Researcher: The target is a DNA-binding response regulator from Bacillaceae: MKEILVVEDEAIIRQGLKVLLEQVIGGYQVTEAKSGEEGIALFHQRIPHLIITDIRMGGMNGLTFISKVRQVSESIPVIILSGHSDFEYARTAMRYSITDYLLKPINRVELSETISNIFKEEEKEKAVTSVQFQKILKYIDDHLSHEITLKHIADYVYLNPQYIGQLFKTELNQTYTEYITAERLKRAKQLLKSTSLKVYEVAQLSGYKSPKHFMTVFKQEVGKTPVQYRKSHNI

The starting nanobody, numbered sequentially along its chain, is: QVQLQESGGGLVQPGGSLRLSCAASGSRFSINIMGWYRQAPGKQRELVAAIGRNGSTMYADSVKGRFTISRDNAKNTVYLQMNSLKPEDTAVYYCTARVYRVAYYYWGQGTQVTVSS

Co-folded model of the target and the binder:
């Protein structure tokens, strides 16, 4: 069930949105916040699938709230609710990766269609991201014995290096460097078990230019030297 | 790889009308917000009007009642109907588009609008 955070200081509007999304349209779970401060606290507690926020609110306004959300996530869809007289706020909000906006008073059909389109686009993007990430993994696997930098990966897949770093955190909960190290050691373990290659040859085939560095990393991460590892797994 | 193609600019007398159009192509994702900015010589670029995917509009105070923004989602095209044009509307008009999940706006090349007797 998709979770929607609704940030609106007017209780009638906020409660109306909750009823509309949960009962009339259905299929959503709404978390209410009556202020930007409450909204950001709830956001940190549990990240929603969609945020709907008013721009003009007492205390922390919608712009400040969106700014704080965007410090954590560029990807969460944000819909802004705007009054006719809110042009300057809306103009400024357009600088903060907002997904769409709705003019008050809110039409039920327009809200339903806007949300439905956002989640359709999110599913499409999720499929594209999965394909892109598999290309990144294949590139790393194909070049494991050579130098690999974020720039090398970015040039191959035509993506921003910072975004690639985020993909490793999102998909694998690790850095690209940690991933490469793990894959290189996995290759080294296979070579040690299945061949009679010398340690320096194993290091080279696993992407290490320095056998000394390889032995240090291998012992640190595996808990044994390459020679000790081979002895304990020799078939 | 979104591309924006503007058309409809030109020379017009004060009180006249022009209709700008801008077609977006090359997007794999929905184009959520479209709009028009303008820049007069030596001035900062300013937002004129914007329109959300559902048709919600916003206008700068200087153009309210004279300009109408609209869009055709099937064609990914935004329009600006400019009526009662004044000399101070003279500027290069730029089309913009915000694509789903892209953190920045795409910009057209601009089209010149000149209001002069």
């Amino acid at each position: 069930m998709k979770e929607i955070l609704v940030v609106e200081d007017e209780a009638i509007i906020r409660q109306g949105l909750k009823v509309l999304l949960e009962q009339v349209i259905g299929g959503y779970q709404v978390t209410e916040a009556k202020s930007g401060e409450e909204g950001i606290a709830l956001f940190h507690q549990r990240i929603p699938h969609l945020i709907i926020t008013d721009i003009r609110m007492g205390g922390m306004n919608g712009l400040t709230f969106i700014s704080k959300v965007r410090q954590v996530s560029e990807s969460i869809p944000v819909i802004i609710l705007s009054g006719h007289s809110d042009f300057e706020y809306a103009r400024t909000a357009m600088r903060y990766s907002i997904t769409d906006y709705l003019l008050k008073p809110i039409n039920r059909v327009e809200l339903s269609e806007t949300i439905s389109n956002i989640f359709k686009e999110e599913e499409k993007e999720k499929a594209v991201t999965s394909v892109q990430f598999q290309k990144i993994l294949k590139y790393i696997d194909d070049h494991l014995s050579h130098e690999i930098t974020l720039k090398h990966i970015a040039d191959y897949v035509y993506l921003n290096p910072q975004y690639i770093g985020q993909l490793f955190k999102t998909e694998l909960n690790q850095t690209y460097t940690e991933y490469i190290t793990a894959e290189r050691l996995k290759r080294a373990k296979q070579l040690l078990k299945s061949t009679s290659l010398k340690v320096y040859e194993v290091a080279q085939l696993s992407g290490y230019k320095s056998p000394k560095h390889f032995m240090t990393v291998f012992k640190q991460e595996v808990g044994k030297t390459p020679v000790q590892y081979r002895k304990s797994h020799n078939i | 790889q979104v591309q924006l193609q503007e058309s409809g600019g030109g020379l017009v007398q004060p009180g006249g009308s022009l209709r700008l159009s801008c077609a977006a192509s090359g997007s794999r994702f929905s184009i959520n917000i479209m709009g028009w900015y303008r820049q007069a010589p030596g001035k900062q670029r300013e937002l004129v009007a914007a329109i959300g995917r559902n048709g919600s509009t916003m206008y700068a105070d200087s153009v309210k009642g004279r300009f109408t923004i609209s869009r055709d989602n099937a064609k990914n095209t935004v329009y600006l109907q400019m009526n009662s044009l004044k000399p101070e509307d003279t500027a290069v008009y730029y089309c913009t588009a915000r694509v789903y999940r892209v953190a920045y706006y795409y910009w057209g090349q601009g089209t010149q609008v000149t209001v002069s007797s």

Modeller: Every structure and binding effect discussed here is computed, not measured.

Researcher: Could the binder edits Ser30→Tyr/Gly52→Gln/Ser56→Ala/Arg101→Lys cost it some grip on the target?

Modeller: Yes, the predicted grip loosens, and the binder cannot be placed reliably. Originally, Ser30 hydrogen-bonds to target Asn117 and Glu121, Ser56 to the target strand at Tyr101 and Leu103, and Arg101 forms a salt bridge with target Glu125. Any of these could be disturbed, so no single edit takes the blame.

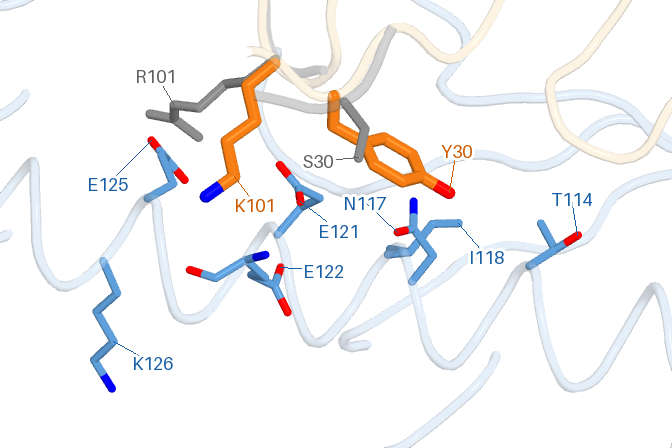
Arg101→Lys and Ser30→Tyr overlaid on the earlier pose near target Asn117, Glu121 and Glu125, with old side chains gray, new ones orange and target residues blue. Only one of the repeated predictions is pictured each time, with dashes for its possible hydrogen bonds; the text follows the consensus of the predictions, so the two can differ.

Researcher: Real talk, is Met58→Ile bad news for binding?

Modeller: No, the forecast is neutral, so methionine stays. Both side chains at this CDR2 position rest against target Phe87, Ala90 and Tyr101, suggesting that either hydrophobic shape serves.

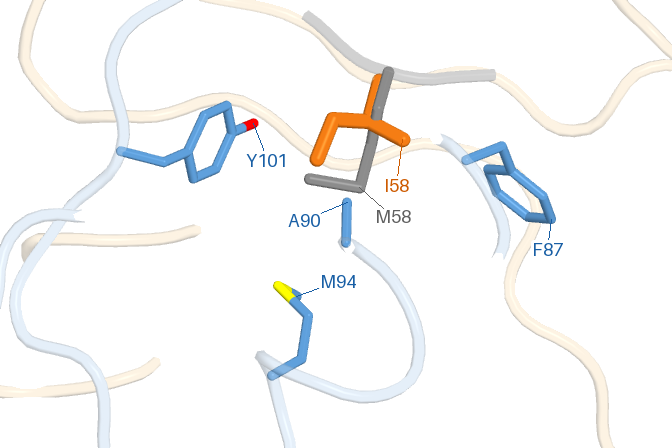
Met58→Ile beside target Phe87, Ala90 and Tyr101.

Researcher: Is Asn32→Tyr/Thr57→Ala/Met58→Ile/Tyr100→Gly harmful or helpful to the complex?

Modeller: Harmful, by prediction, with no dependable pose. The set removes the Asn32 side chain, which bonds to the backbone of target Thr99, and the Tyr100 ring, which lies against target Thr99, Glu121, Glu122 and Glu125. Ile58 was tolerated alone, but the other edits cannot be separated here.

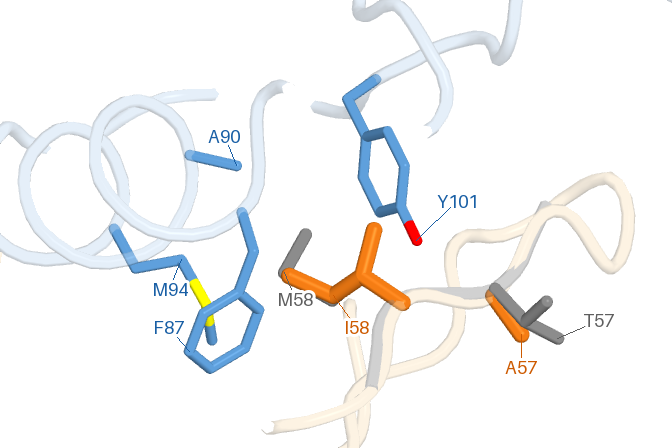
Met58→Ile and Thr57→Ala overlaid on the earlier pose near target Phe87, Ala90 and Tyr101.

Researcher: Could Ile33→Glu weaken the hold?

Modeller: Yes, the modelled hold weakens and the pose becomes uncertain. Ile33, in CDR1, nestles against target Met94 and Ile98. Burying a charge among those greasy side chains is probably costly.

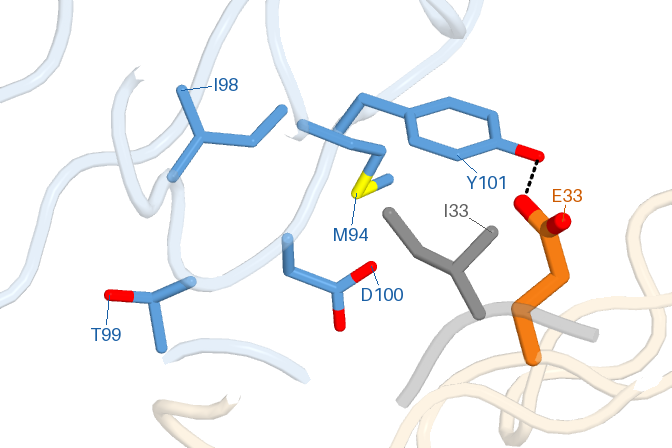
Ile33→Glu near target Met94 and Ile98.

Researcher: Is Ile33→Met bad news, then?

Modeller: Yes, predicted binding suffers, again without a trustworthy pose. Methionine is hydrophobic, so charge cannot be the whole story. The patch at target Met94 and Ile98 seems to prefer isoleucine's compact, branched shape.

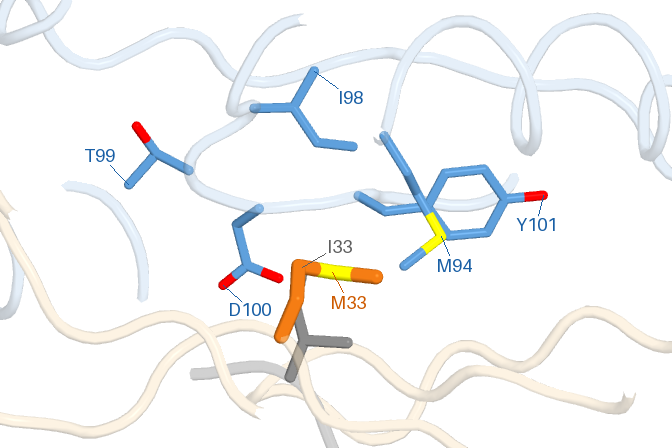
Ile33→Met near target Met94 and Ile98.

Researcher: Does Tyr59→Phe/Tyr100→Asp/Arg101→Lys/Ala103→Val harm or help?

Modeller: It harms the predicted complex, leaving its arrangement unresolved. Binder Tyr59 and Ala103 only graze the target beforehand. Asp100 would put a negative charge beside target Glu121, Glu122 and Glu125, and Lys101 might pair differently with Glu125. Both are plausible causes, but neither is isolated.

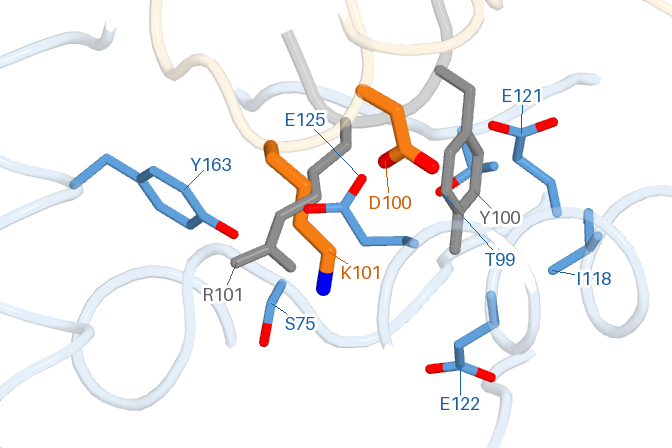
Arg101→Lys and Tyr100→Asp near target Glu121, Glu122 and Glu125.

Researcher: Might Ser56→Gln cost some grip?

Modeller: Yes, the computed grip slips, and no convincing pose emerges. Ser56 sits against target Tyr101, Leu102 and Leu103, with its hydroxyl bonded to the Leu103 backbone. Glutamine may be too long for such close quarters.

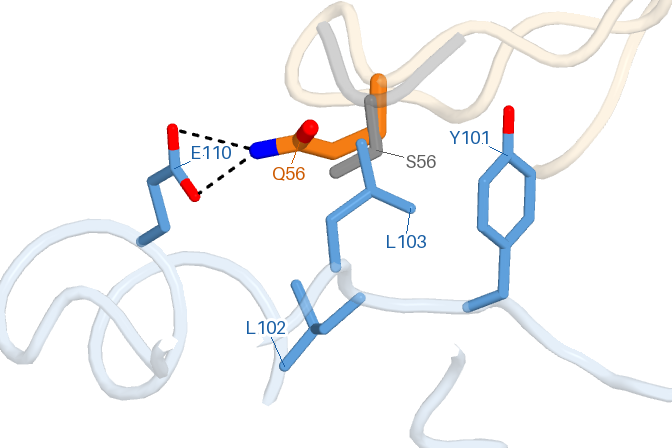
Ser56→Gln beside target Tyr101, Leu102 and Leu103.

Researcher: Frankly, is Tyr100→Met bad news?

Modeller: No, predicted binding is about level, and the edit is not kept. In CDR3, methionine retains target Thr99 and Glu121 and trades Glu122 and Glu125 for Ile118, while binder Ala103 gains a backbone bond to target Ser97. The aromatic ring looks dispensable.

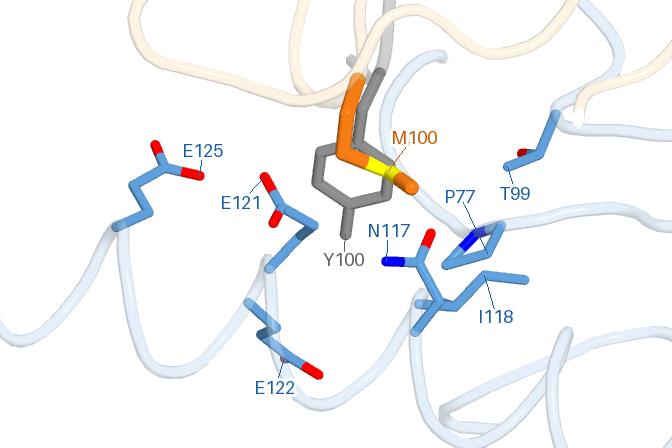
Tyr100→Met among target Thr99, Ile118 and Glu121.

Researcher: Is Asn54→Val harmful or helpful?

Modeller: Helpful, with a large predicted gain that makes this the best design so far. Asparagine leans on target Leu102, whereas valine meets Glu110, and neighboring binder Arg53 now reaches target Asn117. A small, branched side chain may seat CDR2 better against the helix, though these modest contact changes hardly explain so large a gain.

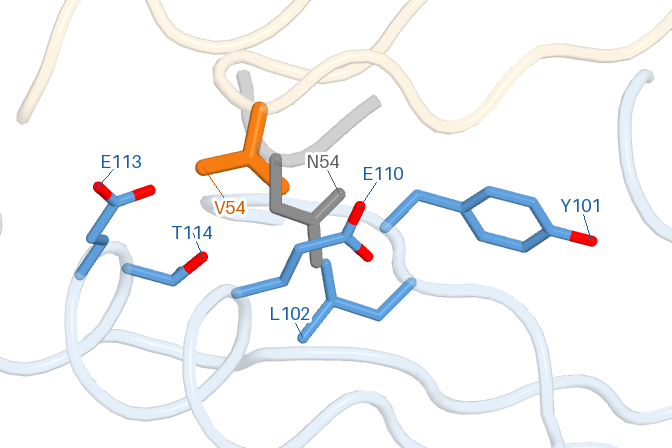
Asn54→Val near target Leu102 and Glu110.

Researcher: Could Thr57→Ala loosen that design's grip?

Modeller: No, the predicted grip tightens, and Ala57 joins Val54. Neither residue does more than brush the target. However, binder Ile51 and Gly52 gain backbone hydrogen bonds to target Tyr101, and binder Ile33 now touches it. Trimming the side chain perhaps lets CDR2 settle against that strand.

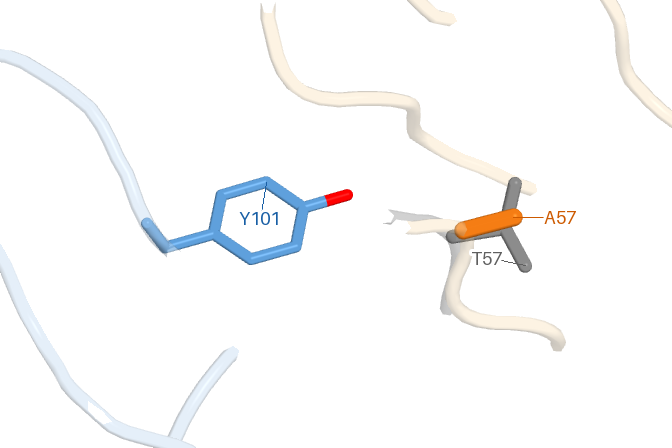
Thr57→Ala near target Tyr101.

Researcher: Does Ile51→Ala spell trouble for binding?

Modeller: Yes, binding is expected to suffer, so isoleucine stays. Its backbone bond to target Tyr101 fades to a glancing contact with alanine. Since alanine has the same backbone groups, the larger side chain presumably helps hold them in position.

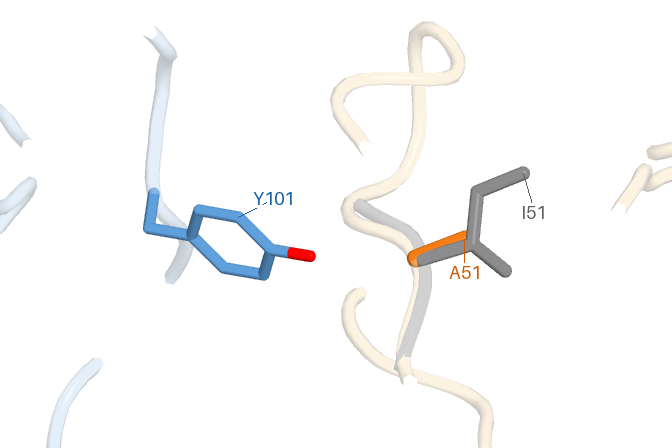
Ile51→Ala near target Tyr101.

Researcher: Would Val54→Leu harm or help the complex?

Modeller: Harm it, and badly, in the prediction. Leucine reaches target Glu113 as well as Glu110, and binder Ser56 gains a bond to Glu110. But binder Ile33, Ala50 and Ile51 lose interactions with target Tyr101. The extra length may lever CDR2 away from the strand, so valine stays.

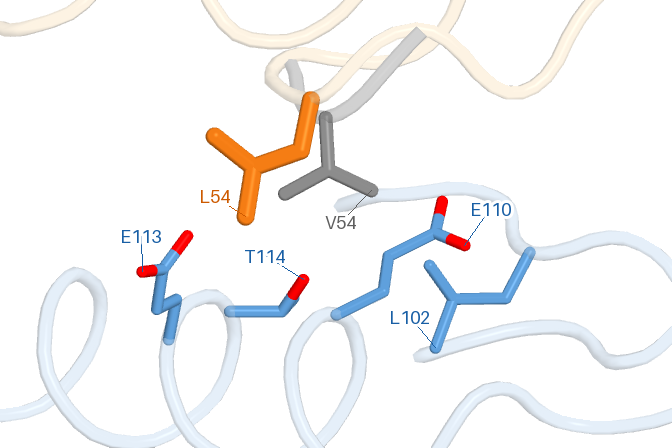
Val54→Leu near target Glu110 and Glu113.

Researcher: Could Tyr105→Ile cost the binder some of its hold?

Modeller: No, the modelled hold strengthens, and this becomes the best design so far. Tyrosine, in CDR3, rests on target Met94 and bonds to its backbone, while isoleucine scarcely reaches it. Binder Arg98 gains contact with target Ile98, but binder Ile51 and Gly52 lose their bonds to target Tyr101. The contacts don't explain this improvement.

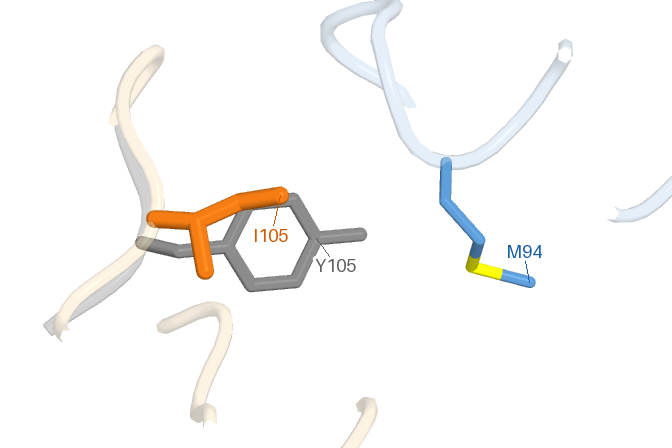
Tyr105→Ile near target Met94.

Researcher: Real talk, is Asn32→Ile bad news?

Modeller: Yes, predicted binding falls sharply, and the edit is dropped. Asparagine hydrogen-bonds to the backbone of target Thr99, which isoleucine can only lean against. Binder Ile33 and Arg53 also lose their interactions with target Asp100. The amide probably anchors this part of the interface.

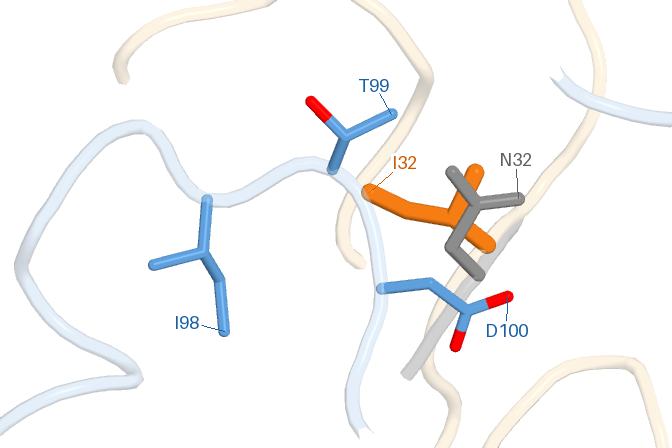
Asn32→Ile beside target Thr99 and Asp100.

Researcher: Is Ser30→Tyr on its own harmful or helpful?

Modeller: Harmful, the prediction says, so serine stays. Tyrosine still touches target Glu121, but the backbone bond to it disappears. Binder Arg28 lets go of target Lys124, and Phe29 of both Lys124 and Glu125. Despite gains elsewhere, the bulky ring appears to push CDR1 off this helix.

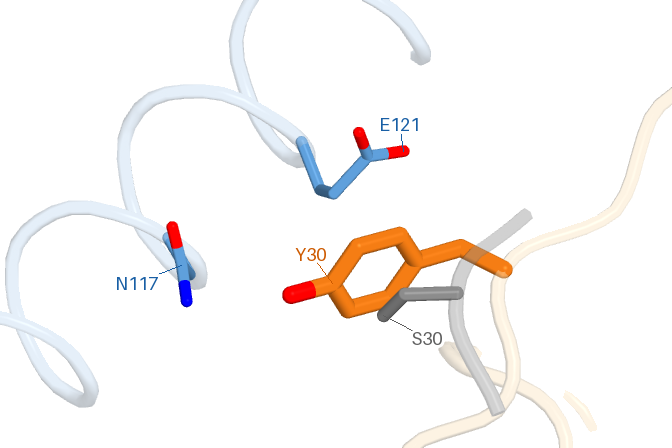
Ser30→Tyr near target Asn117 and Glu121.

Researcher: Could Ala50→Ser/Gly52→Ser/Tyr59→Phe/Tyr100→Ser loosen the grip?

Modeller: No, the computed grip tightens, and all four are carried forward. Binder positions 50 and 52 go from skimming target Tyr101 to lying against it with backbone hydrogen bonds. Ser50 also bonds through its hydroxyl, and Ile51 regains its bond. Phe59 remains marginal beside target Phe87, while Ser100 keeps target Glu121 but loses Glu122. The network around Tyr101 is a plausible cause, though credit belongs to the set.

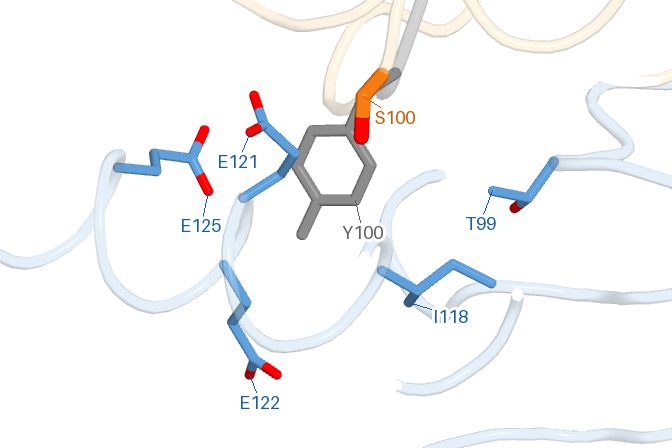
Tyr100→Ser near target Glu121 and Glu122.

Researcher: Is Ser56→Asn bad news for binding?

Modeller: No, it is predicted to be neutral, so serine remains. Asparagine keeps the backbone bond to target Tyr101 and adds bonds to Glu110 and the Leu103 backbone. Their benefit may be offset by the cost of stripping water from the amide. Being shorter than glutamine, it may fit more easily, although glutamine was tried in an earlier design.

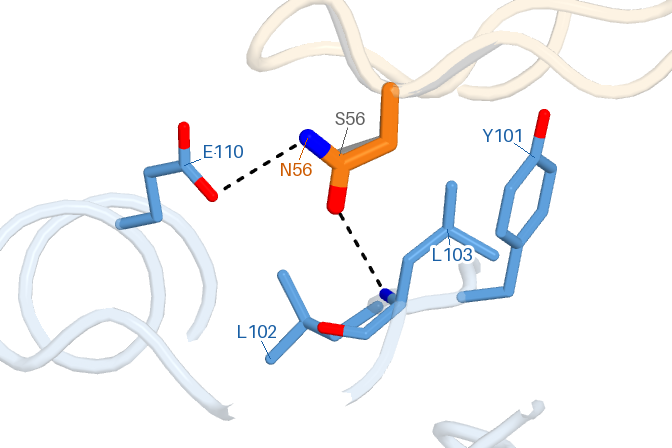
Ser56→Asn near target Tyr101, Leu103 and Glu110.

Researcher: Which design comes out best overall?

Modeller: The one carrying Ala50→Ser/Gly52→Ser/Asn54→Val/Thr57→Ala/Tyr59→Phe/Tyr100→Ser/Tyr105→Ile. It has a confidently modelled interface and is predicted to bind far better than the start: QVQLQESGGGLVQPGGSLRLSCAASGSRFSINIMGWYRQAPGKQRELVASISRVGSAMFADSVKGRFTISRDNAKNTVYLQMNSLKPEDTAVYYCTARVSRVAYIYWGQGTQVTVSS

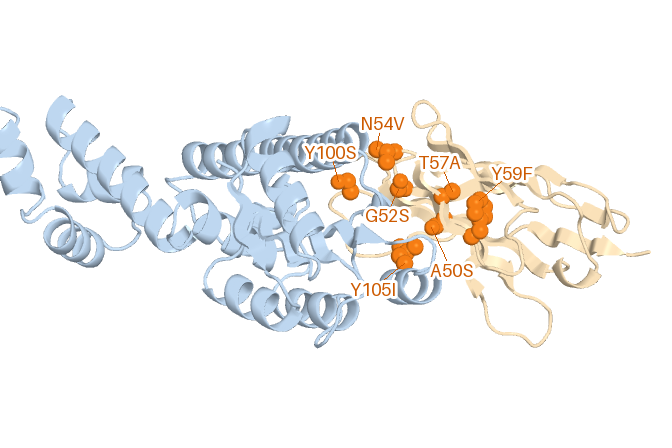
The final complex, with the target pale blue, the binder pale orange and side chains that differ from the start as orange spheres.

Researcher: What does this target want from a binder?

Modeller: The predictions favor CDR2 lying close along the target strand around Tyr101, held largely by backbone hydrogen bonds. On the binder, that means isoleucine at 51, valine at 54, serine or asparagine at 56 and alanine at 57. Serines at 50 and 52 fit well, though they were only tried within a set.

The target's hydrophobic face suits binder Ile33 against Met94 and Ile98, and methionine or isoleucine at 58 against Phe87 and Ala90. In CDR1, the predictions favor Asn32 for bonding to target Thr99 and a small Ser30 beside target Glu121. In CDR3, Arg101 pairs with target Glu125, although it was never varied alone. Position 100 needs no ring, and 105 does better with isoleucine than tyrosine.

They disfavor glutamate or methionine at 33, isoleucine at 32, alanine at 51, and the extra bulk of tyrosine at 30, leucine at 54 or glutamine at 56. Added contacts alone are a poor guide, since a side chain that reaches farther can unseat its neighbors.